Nanobody design against grapevine ELI1

The target is the pentatricopeptide repeat-containing protein ELI1, chloroplastic-like, from Vitis vinifera.

Target sequence: MYAKCGKIDDACLVFVKTSEKDVALWNAMILGLAYHGDGSDSLAVFSQMERTGVQPNDVTFIGVLSACNHSGLVEEGRVQFSSMADKHGLSPKLEHCACMLDLLGRVGHLKEAYELVQNMEGGRTLLELGDR

Starting nanobody, numbered sequentially like the target: QVKLEESGGGLVQAGGSLRLSCAASGRTFDLFLMGWFRQTPGKERELVAAIFLVTSRTHYADSVKGRFTISRDNAKSTVYLQMNSLKPEDTAVYYCAASEGASDWDYWGPGTQVTVSS

Here is the predicted structure of the unmutated complex.
């Protein structure tokens, strides 16, 4: 887990100083902003990452869904969770599903949380796209 | 694509202040980071200050911390460098630069001369 309030400042410093901006640098900013408590900034950074053509990965979406979770952004969380497979060819993993269940449970959408669990058990999207 | 144009340079006495402006035009929506570099003859350009346009977070070189402030105009793609307590060592050509975030700094202005007299 992250431990310090200064984690986002370190990520920003490395980003400014590093000539090749890989997915790990983008992920550090997205995760740091999510845990710093600014989900809007975290999602805006993710949007920029997509525009620059850097491919998101599993870790990117832990950050994105965590930002949605900490900010209570249920509809944005749904959109981003679906986009993992639909847009990015990523199979949601246990951590992603846990973020969505926590978000849905905290806002009282228990029927939707149940449906999410059922879709996971049915293996609809998660197992089939894991290799890509 | 993106054009950067600096203004506000000039001659100033030590201890004085200047404010540089950098206007970005063109396809500026893709810009993620803007900043200021400086260069003296025979030396490499050095980063002075940077601002992340999405988050407004800033970074400063140690040599200018507490004296220089980078800021932006939210209504325009314009970035400012307020330079206070200027020293002769700050004499340089100051360049505005911008990045879209995928690689190093993509766009550069032509530069503006700052000269600090003793």
């Amino acid at each position: 887990m992250y431990a310090k309030c200064g984690k986002i400042d370190d990520a920003c410093l490395v980003f400014v100083k590093t000539s090749e901006k890989d997915v790990a640098l983008w992920n550090a900013m997205i995760l740091g902003l999510a845990y710093h408590g600014d989900g809007s900034d975290s999602l805006a950074v993710f949007s920029q990452m997509e525009r620059t053509g850097v491919q998101p990965n599993d870790v990117t979406f832990i950050g994105v869904l965590s930002a949605c979770n900490h900010s209570g952004l249920v509809e944005e969380g749904r959109v981003q969770f679906s986009s993992m497979a639909d847009k990015h060819g990523l199979s949601p993993k246990l951590e992603h599903c846990a973020c969505m269940l926590d978000l849905l449970g905290r806002v009282g959408h228990l029927k939707e949380a149940y449906e999410l669990v059922q879709n996971m058990e049915g293996g609809r999207t998660l197992l089939e796209l894991g290799d890509r | 694509q993106v054009k950067l144009e600096e203004s506000g340079g000039g001659l100033v006495q030590a201890g004085g202040s200047l404010r540089l402006s950098c206007a970005a035009s063109g396809r500026t929506f893709d810009l993620f980071l803007m900043g200021w570099f400086r260069q003296t003859p025979g030396k490499e350009r050095e980063l002075v200050a940077a601002i992340f346009l999405v988050t407004s977070r800033t970074h400063y070189a140690d040599s200018v911390k507490g004296r220089f402030t980078i800021s932006r105009d939210n209504a325009k793609s314009t970035v400012y460098l307020q330079m206070n307590s200027l020293k002769p060592e700050d004499t340089a050509v100051y360049y505005c630069a911008a990045s879209e975030g995928a690689s190093d700094w993509d766009y550069w202005g032509p530069g503006t001369q700052v000269t600090v007299s003793s």

The structures here are models, so every effect on binding is a prediction and not a measurement.

The first mutant pairs Phe32Tyr in CDR1 with Gly101Ser in CDR3 and is predicted to destabilize the complex severely. In the starting design, Phe32 sits against the target's Phe15, Trp26, Met29, Val45 and Gln48, while Gly101 grazes the surface nearby. A hydroxyl may suit this largely hydrophobic site poorly, or position 101 may lack room for a side chain. The mutant has no reliable pose to check, and the starting design remains the incumbent.

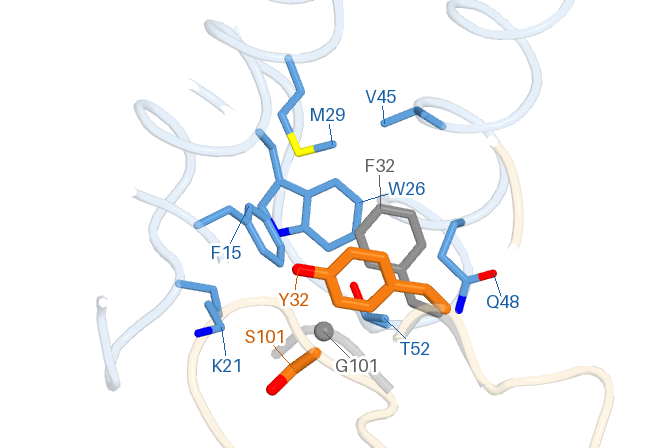
Phe32Tyr and Gly101Ser laid onto the starting pose near target Phe15, Trp26 and Gln48, with old side chains gray, new ones orange and target residues blue. Only one of the repeated predictions is pictured each time, with dashes for its possible hydrogen bonds; the text counts only contacts that most of the models share.

Phe52His in CDR2, together with Ser103Arg in CDR3, is predicted to diminish binding sharply and is dropped. Phe52 covers the target's Cys12, Phe15, Val16 and Met29, a nonpolar patch that probably favors it over histidine. Arg103 would also bring positive charge near target Lys21.

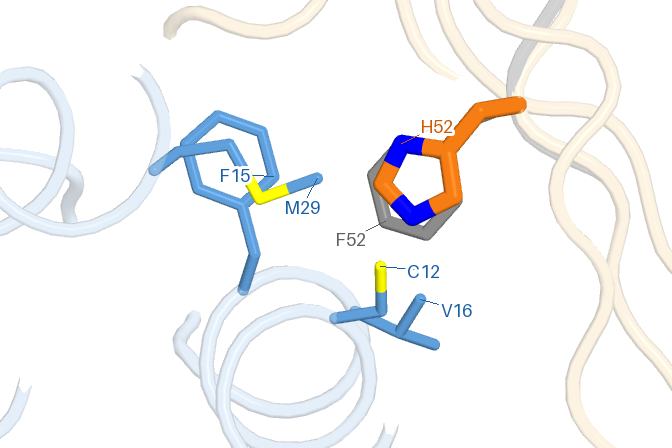
Phe52His beside target Cys12, Phe15, Val16 and Met29.

With Leu31Met, Arg57Ser and Gly101Asn, the nanobody is predicted to bind far more weakly, so the incumbent stands. Arg57 in CDR2 lies against target Ile8 and forms a salt bridge with Asp9, which a short, neutral serine cannot replace. The other two positions make little contact, though filling the space at 101 could also be costly.

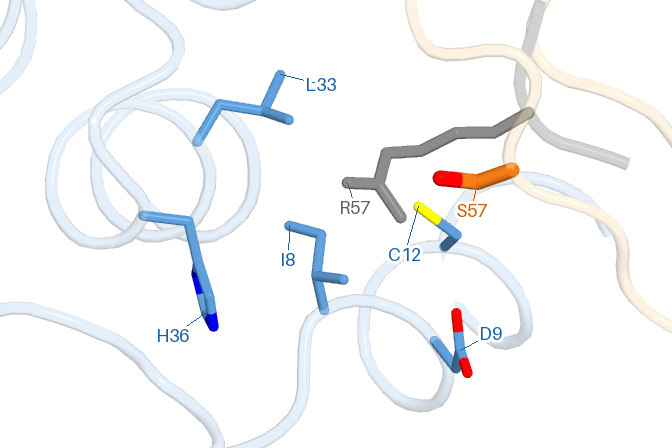
Arg57Ser near target Ile8 and Asp9.

The CDR2 changes Val54Pro and Thr55Ile are predicted to boost binding, and this mutant becomes the incumbent. Ile55 keeps threonine's contact with target Asp41 and also reaches Val45, plausibly because it swaps a hydroxyl for more hydrocarbon. Pro54 only brushes target Ala44 and Gln48, where valine rested firmly on Ala44, so any benefit may come from stiffening the loop. Binder Leu33 meanwhile shifts from target Val16 to Phe15.

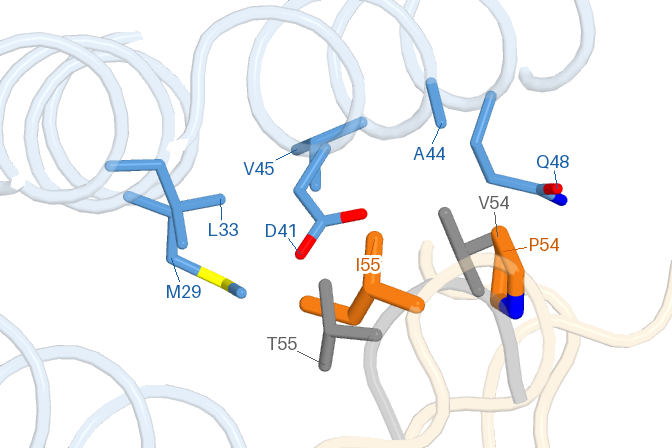
Thr55Ile and Val54Pro beside target Asp41, Ala44, Val45 and Gln48.

Combining Phe32Ile and Phe52Glu is predicted to be highly deleterious, and neither is kept. The incumbent's two rings share the target's Phe15 and Met29. Isoleucine offers less surface and glutamate puts a charge on a nonpolar patch, although no dependable pose emerges to show which matters more.

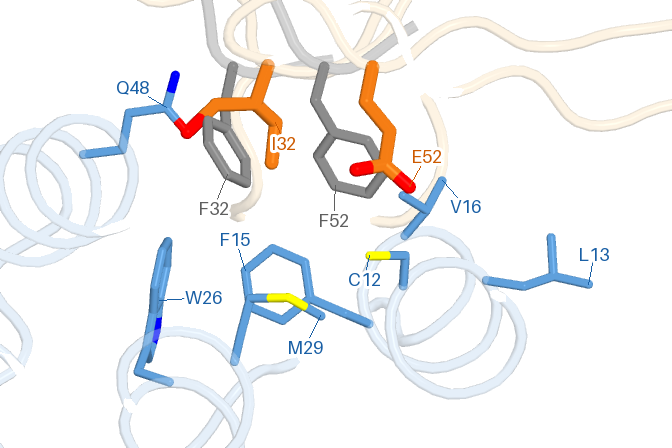
Phe32Ile and Phe52Glu near target Phe15, Val16, Trp26 and Met29.

Phe32Tyr, now paired with Ala50Val, is predicted to destabilize the complex greatly, leaving the incumbent in place. Ala50 in CDR2 already touches target Val16, so a branched side chain may crowd it. Tyrosine at 32 has now fared badly with two different partners, which casts suspicion on its hydroxyl without isolating it.

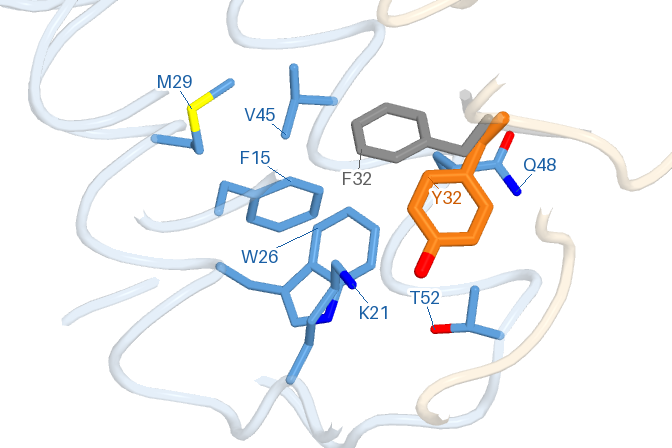
Phe32Tyr among target Phe15, Trp26, Met29 and Gln48.

A mutant carrying Phe32Leu, Leu33Phe and Phe52Leu is predicted to bind much more weakly and is set aside. All three binder positions contact target Phe15, and all stay hydrophobic. Shape therefore seems to matter as well as greasiness: leucines may not cover what the flat rings did, and a ring at 33 may not fit.

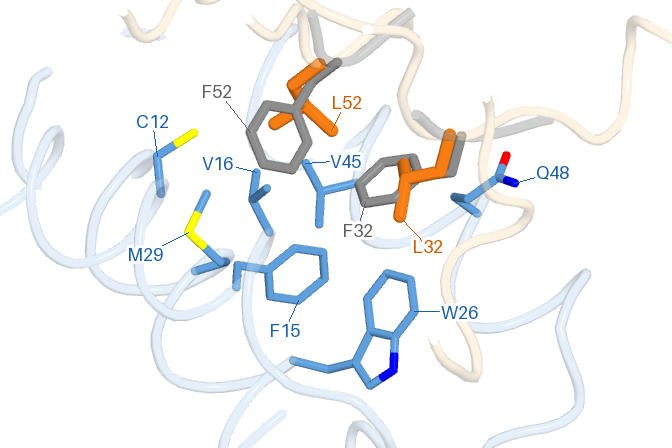
Phe32Leu and Phe52Leu around target Phe15, Val16 and Met29.

Phe32Asn, Pro54Val and Ala102Ser together are predicted to diminish binding steeply, and the incumbent is retained. Valine at 54 was tolerated in the starting design, and serine only modestly alters the side chain touching target Thr52. The likeliest cause is the small, polar asparagine replacing the ring against target Phe15 and Trp26.

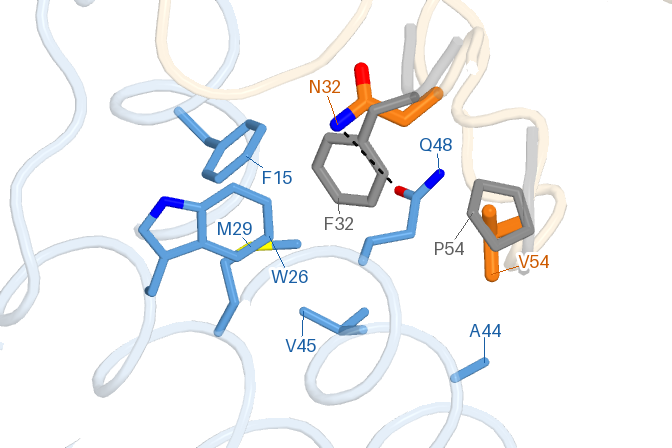
Phe32Asn and Pro54Val near target Phe15, Trp26, Ala44 and Gln48.

The pair Leu33Ser and Ser103Ala is predicted to be strongly deleterious and goes no further. Serine probably gives up the nonpolar contact between binder Leu33 and target Phe15. Ser103 only skims target Ser19 and Lys21, so its contacts say little about alanine's part.

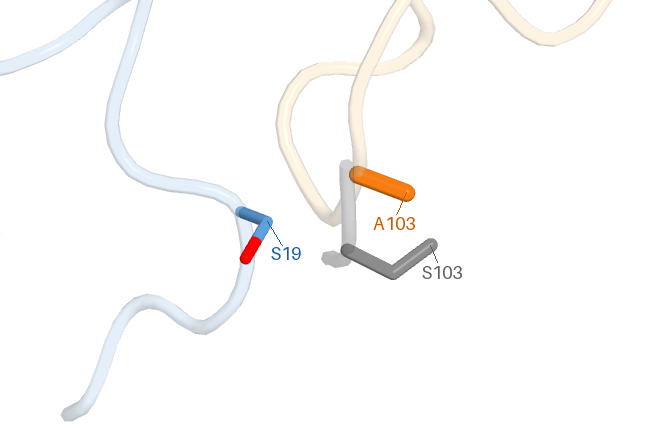
Ser103Ala beside target Ser19.

Ile55Leu with Gly101Val is predicted to destabilize the complex heavily, so the incumbent holds. Leucine's different branching might disturb the fit on target Asp41 and Val45. Valine is the more drastic change, because Gly101 lies close to target Phe15, Lys21, Trp26 and Thr52. Serine and asparagine there also accompanied large losses, suggesting a need for glycine's size or flexibility.

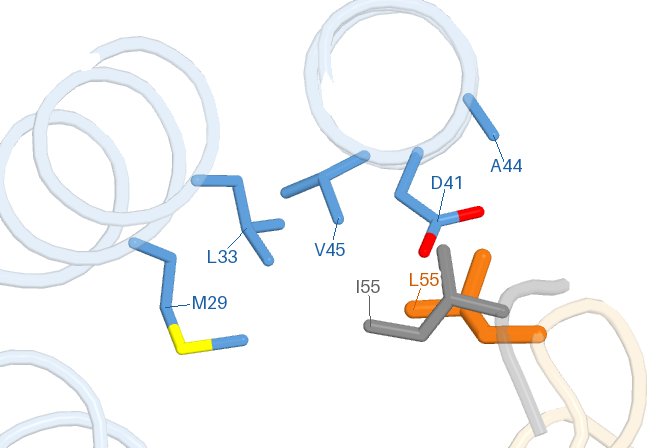
Ile55Leu near target Asp41, Ala44 and Val45.

The Phe32Ile and Phe52Pro mutant is predicted to bind far more weakly and is discarded. Both rings around target Phe15 are gone again. Proline brings no charge, but it probably covers little of target Cys12 and Val16 and may distort CDR2.

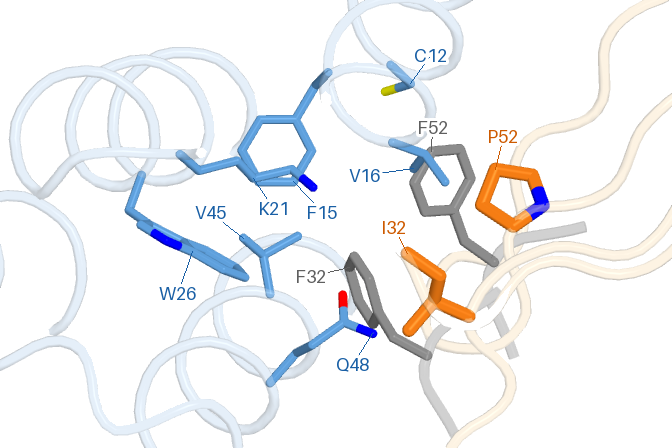
Phe32Ile and Phe52Pro near target Cys12, Phe15, Val16 and Trp26.

Ser56Gly, Ala102Gln and Asp104Trp are jointly predicted to stabilize the complex, and all three enter the incumbent. Where alanine touched only target Thr52, Gln102 also reaches the target's Lys21 and Val54 and hydrogen bonds to Trp26 and the Lys21 backbone. Trp104 preserves the backbone-to-backbone hydrogen bond with target Ser19 while spreading its broad ring over Lys17 and Thr18. These CDR3 contacts are the likely source of the gain, since position 56 has no lasting target contact before or after.

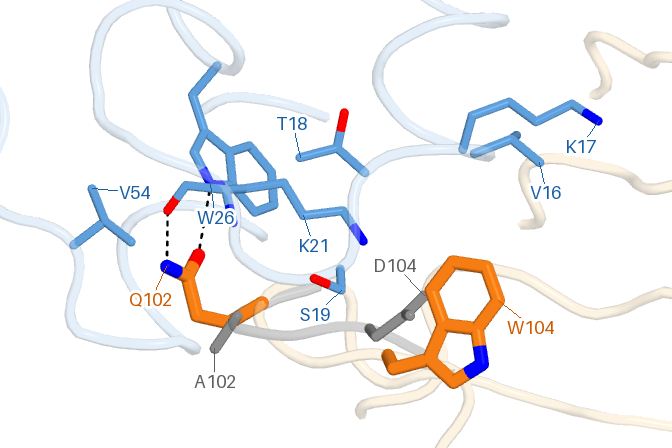
Ala102Gln and Asp104Trp beside target Lys17, Thr18, Ser19, Lys21 and Trp26.

Phe32Val plus Ala50Leu is predicted to diminish binding drastically, and both are rejected. Valine is probably too small to span target Phe15, Trp26, Val45 and Gln48 as the incumbent's Phe32 does. At 50, leucine adds even more bulk against target Val16 than the earlier valine.

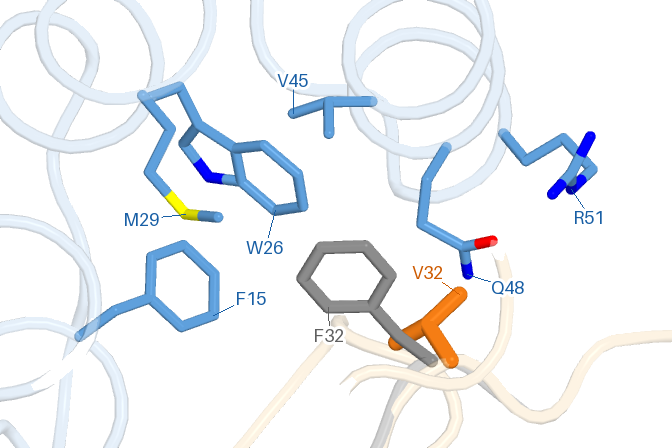
Phe32Val laid onto the incumbent's pose near target Phe15, Trp26, Val45 and Gln48.

Introducing Leu31Phe and His59Phe is predicted to be very deleterious, and the incumbent is unchanged. Leu31 hardly reaches target Gln48, while His59 in CDR2 rests on target Leu13. A larger ring could be awkward at either place, but these sparse contacts do not explain so large a loss.

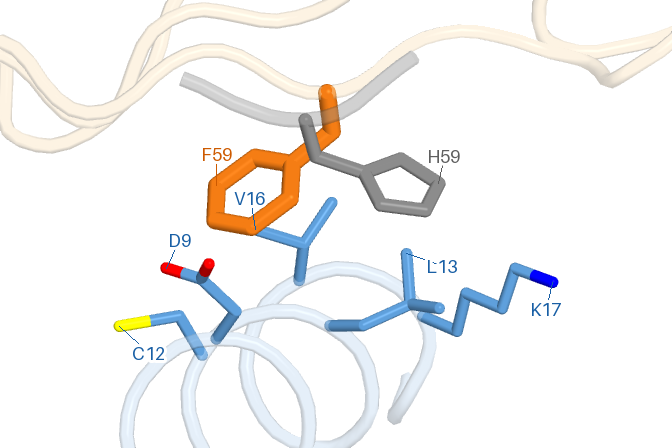
His59Phe near target Cys12, Leu13 and Val16.

His59Val with Ser103Gly is predicted to be beneficial, making this mutant the incumbent. Val59 extends histidine's contact with target Leu13 to Cys12 and Val16, suggesting that a compact nonpolar side chain suits this helix face better than a ring. Gly103 forms a backbone hydrogen bond to target Lys21, perhaps through flexibility that serine, alanine and arginine lack. Binder Leu33 regains target Val16, and framework Leu47 picks up target Lys17. Gln102 loses both hydrogen bonds and its contact with target Val54, so the gain does not depend on them.

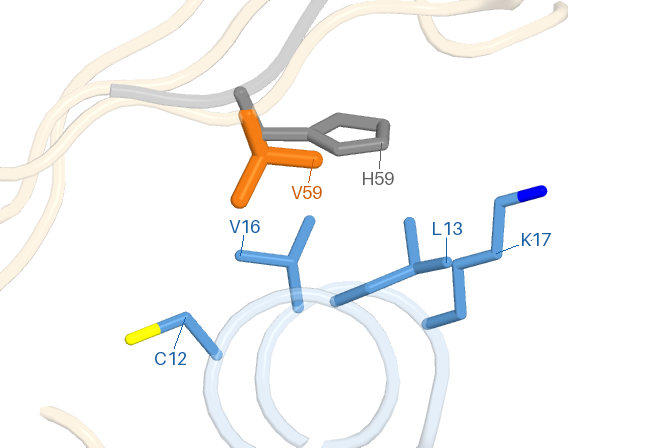
His59Val beside target Cys12, Leu13 and Val16.

The best design overall carries Val54Pro, Thr55Ile, Ser56Gly, His59Val, Ala102Gln, Ser103Gly and Asp104Trp. It has a confidently modeled interface and is predicted to bind far more tightly than the starting nanobody.

Final sequence: QVKLEESGGGLVQAGGSLRLSCAASGRTFDLFLMGWFRQTPGKERELVAAIFLPIGRTVYADSVKGRFTISRDNAKSTVYLQMNSLKPEDTAVYYCAASEGQGWWDYWGPGTQVTVSS

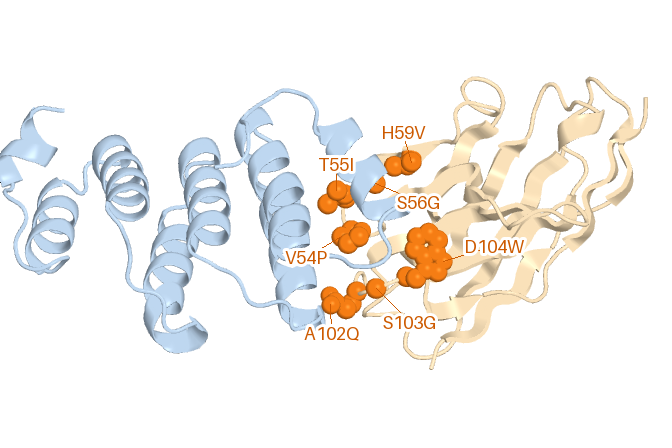
The final complex, with the target pale blue, the binder pale orange and side chains that differ from the start as orange spheres.

The predictions favor a binder that covers the target's nonpolar surface around Phe15 and Val16, with phenylalanines at binder positions 32 and 52, leucine at 33, a small alanine at 50 and a compact valine at 59. Alongside these, they favor isoleucine at 55 against target Val45, with proline at 54. At the edges, the preferred design keeps salt bridges from binder Asp30 to target Arg51 and from binder Arg57 to target Asp9 and Asp38. In CDR3, it uses glycines at 101 and 103, glutamine at 102 against target Thr52, and tryptophan at 104 over target Lys17 to Ser19.

The changes to avoid are replacing either phenylalanine, even with another hydrophobic residue, enlarging 50 or 101, altering binder Leu33, removing the charge at 57 and putting phenylalanine at 59. Every mutant combines changes, so each single-position preference is an inference, best supported by the repeated predicted losses at 32 and 52.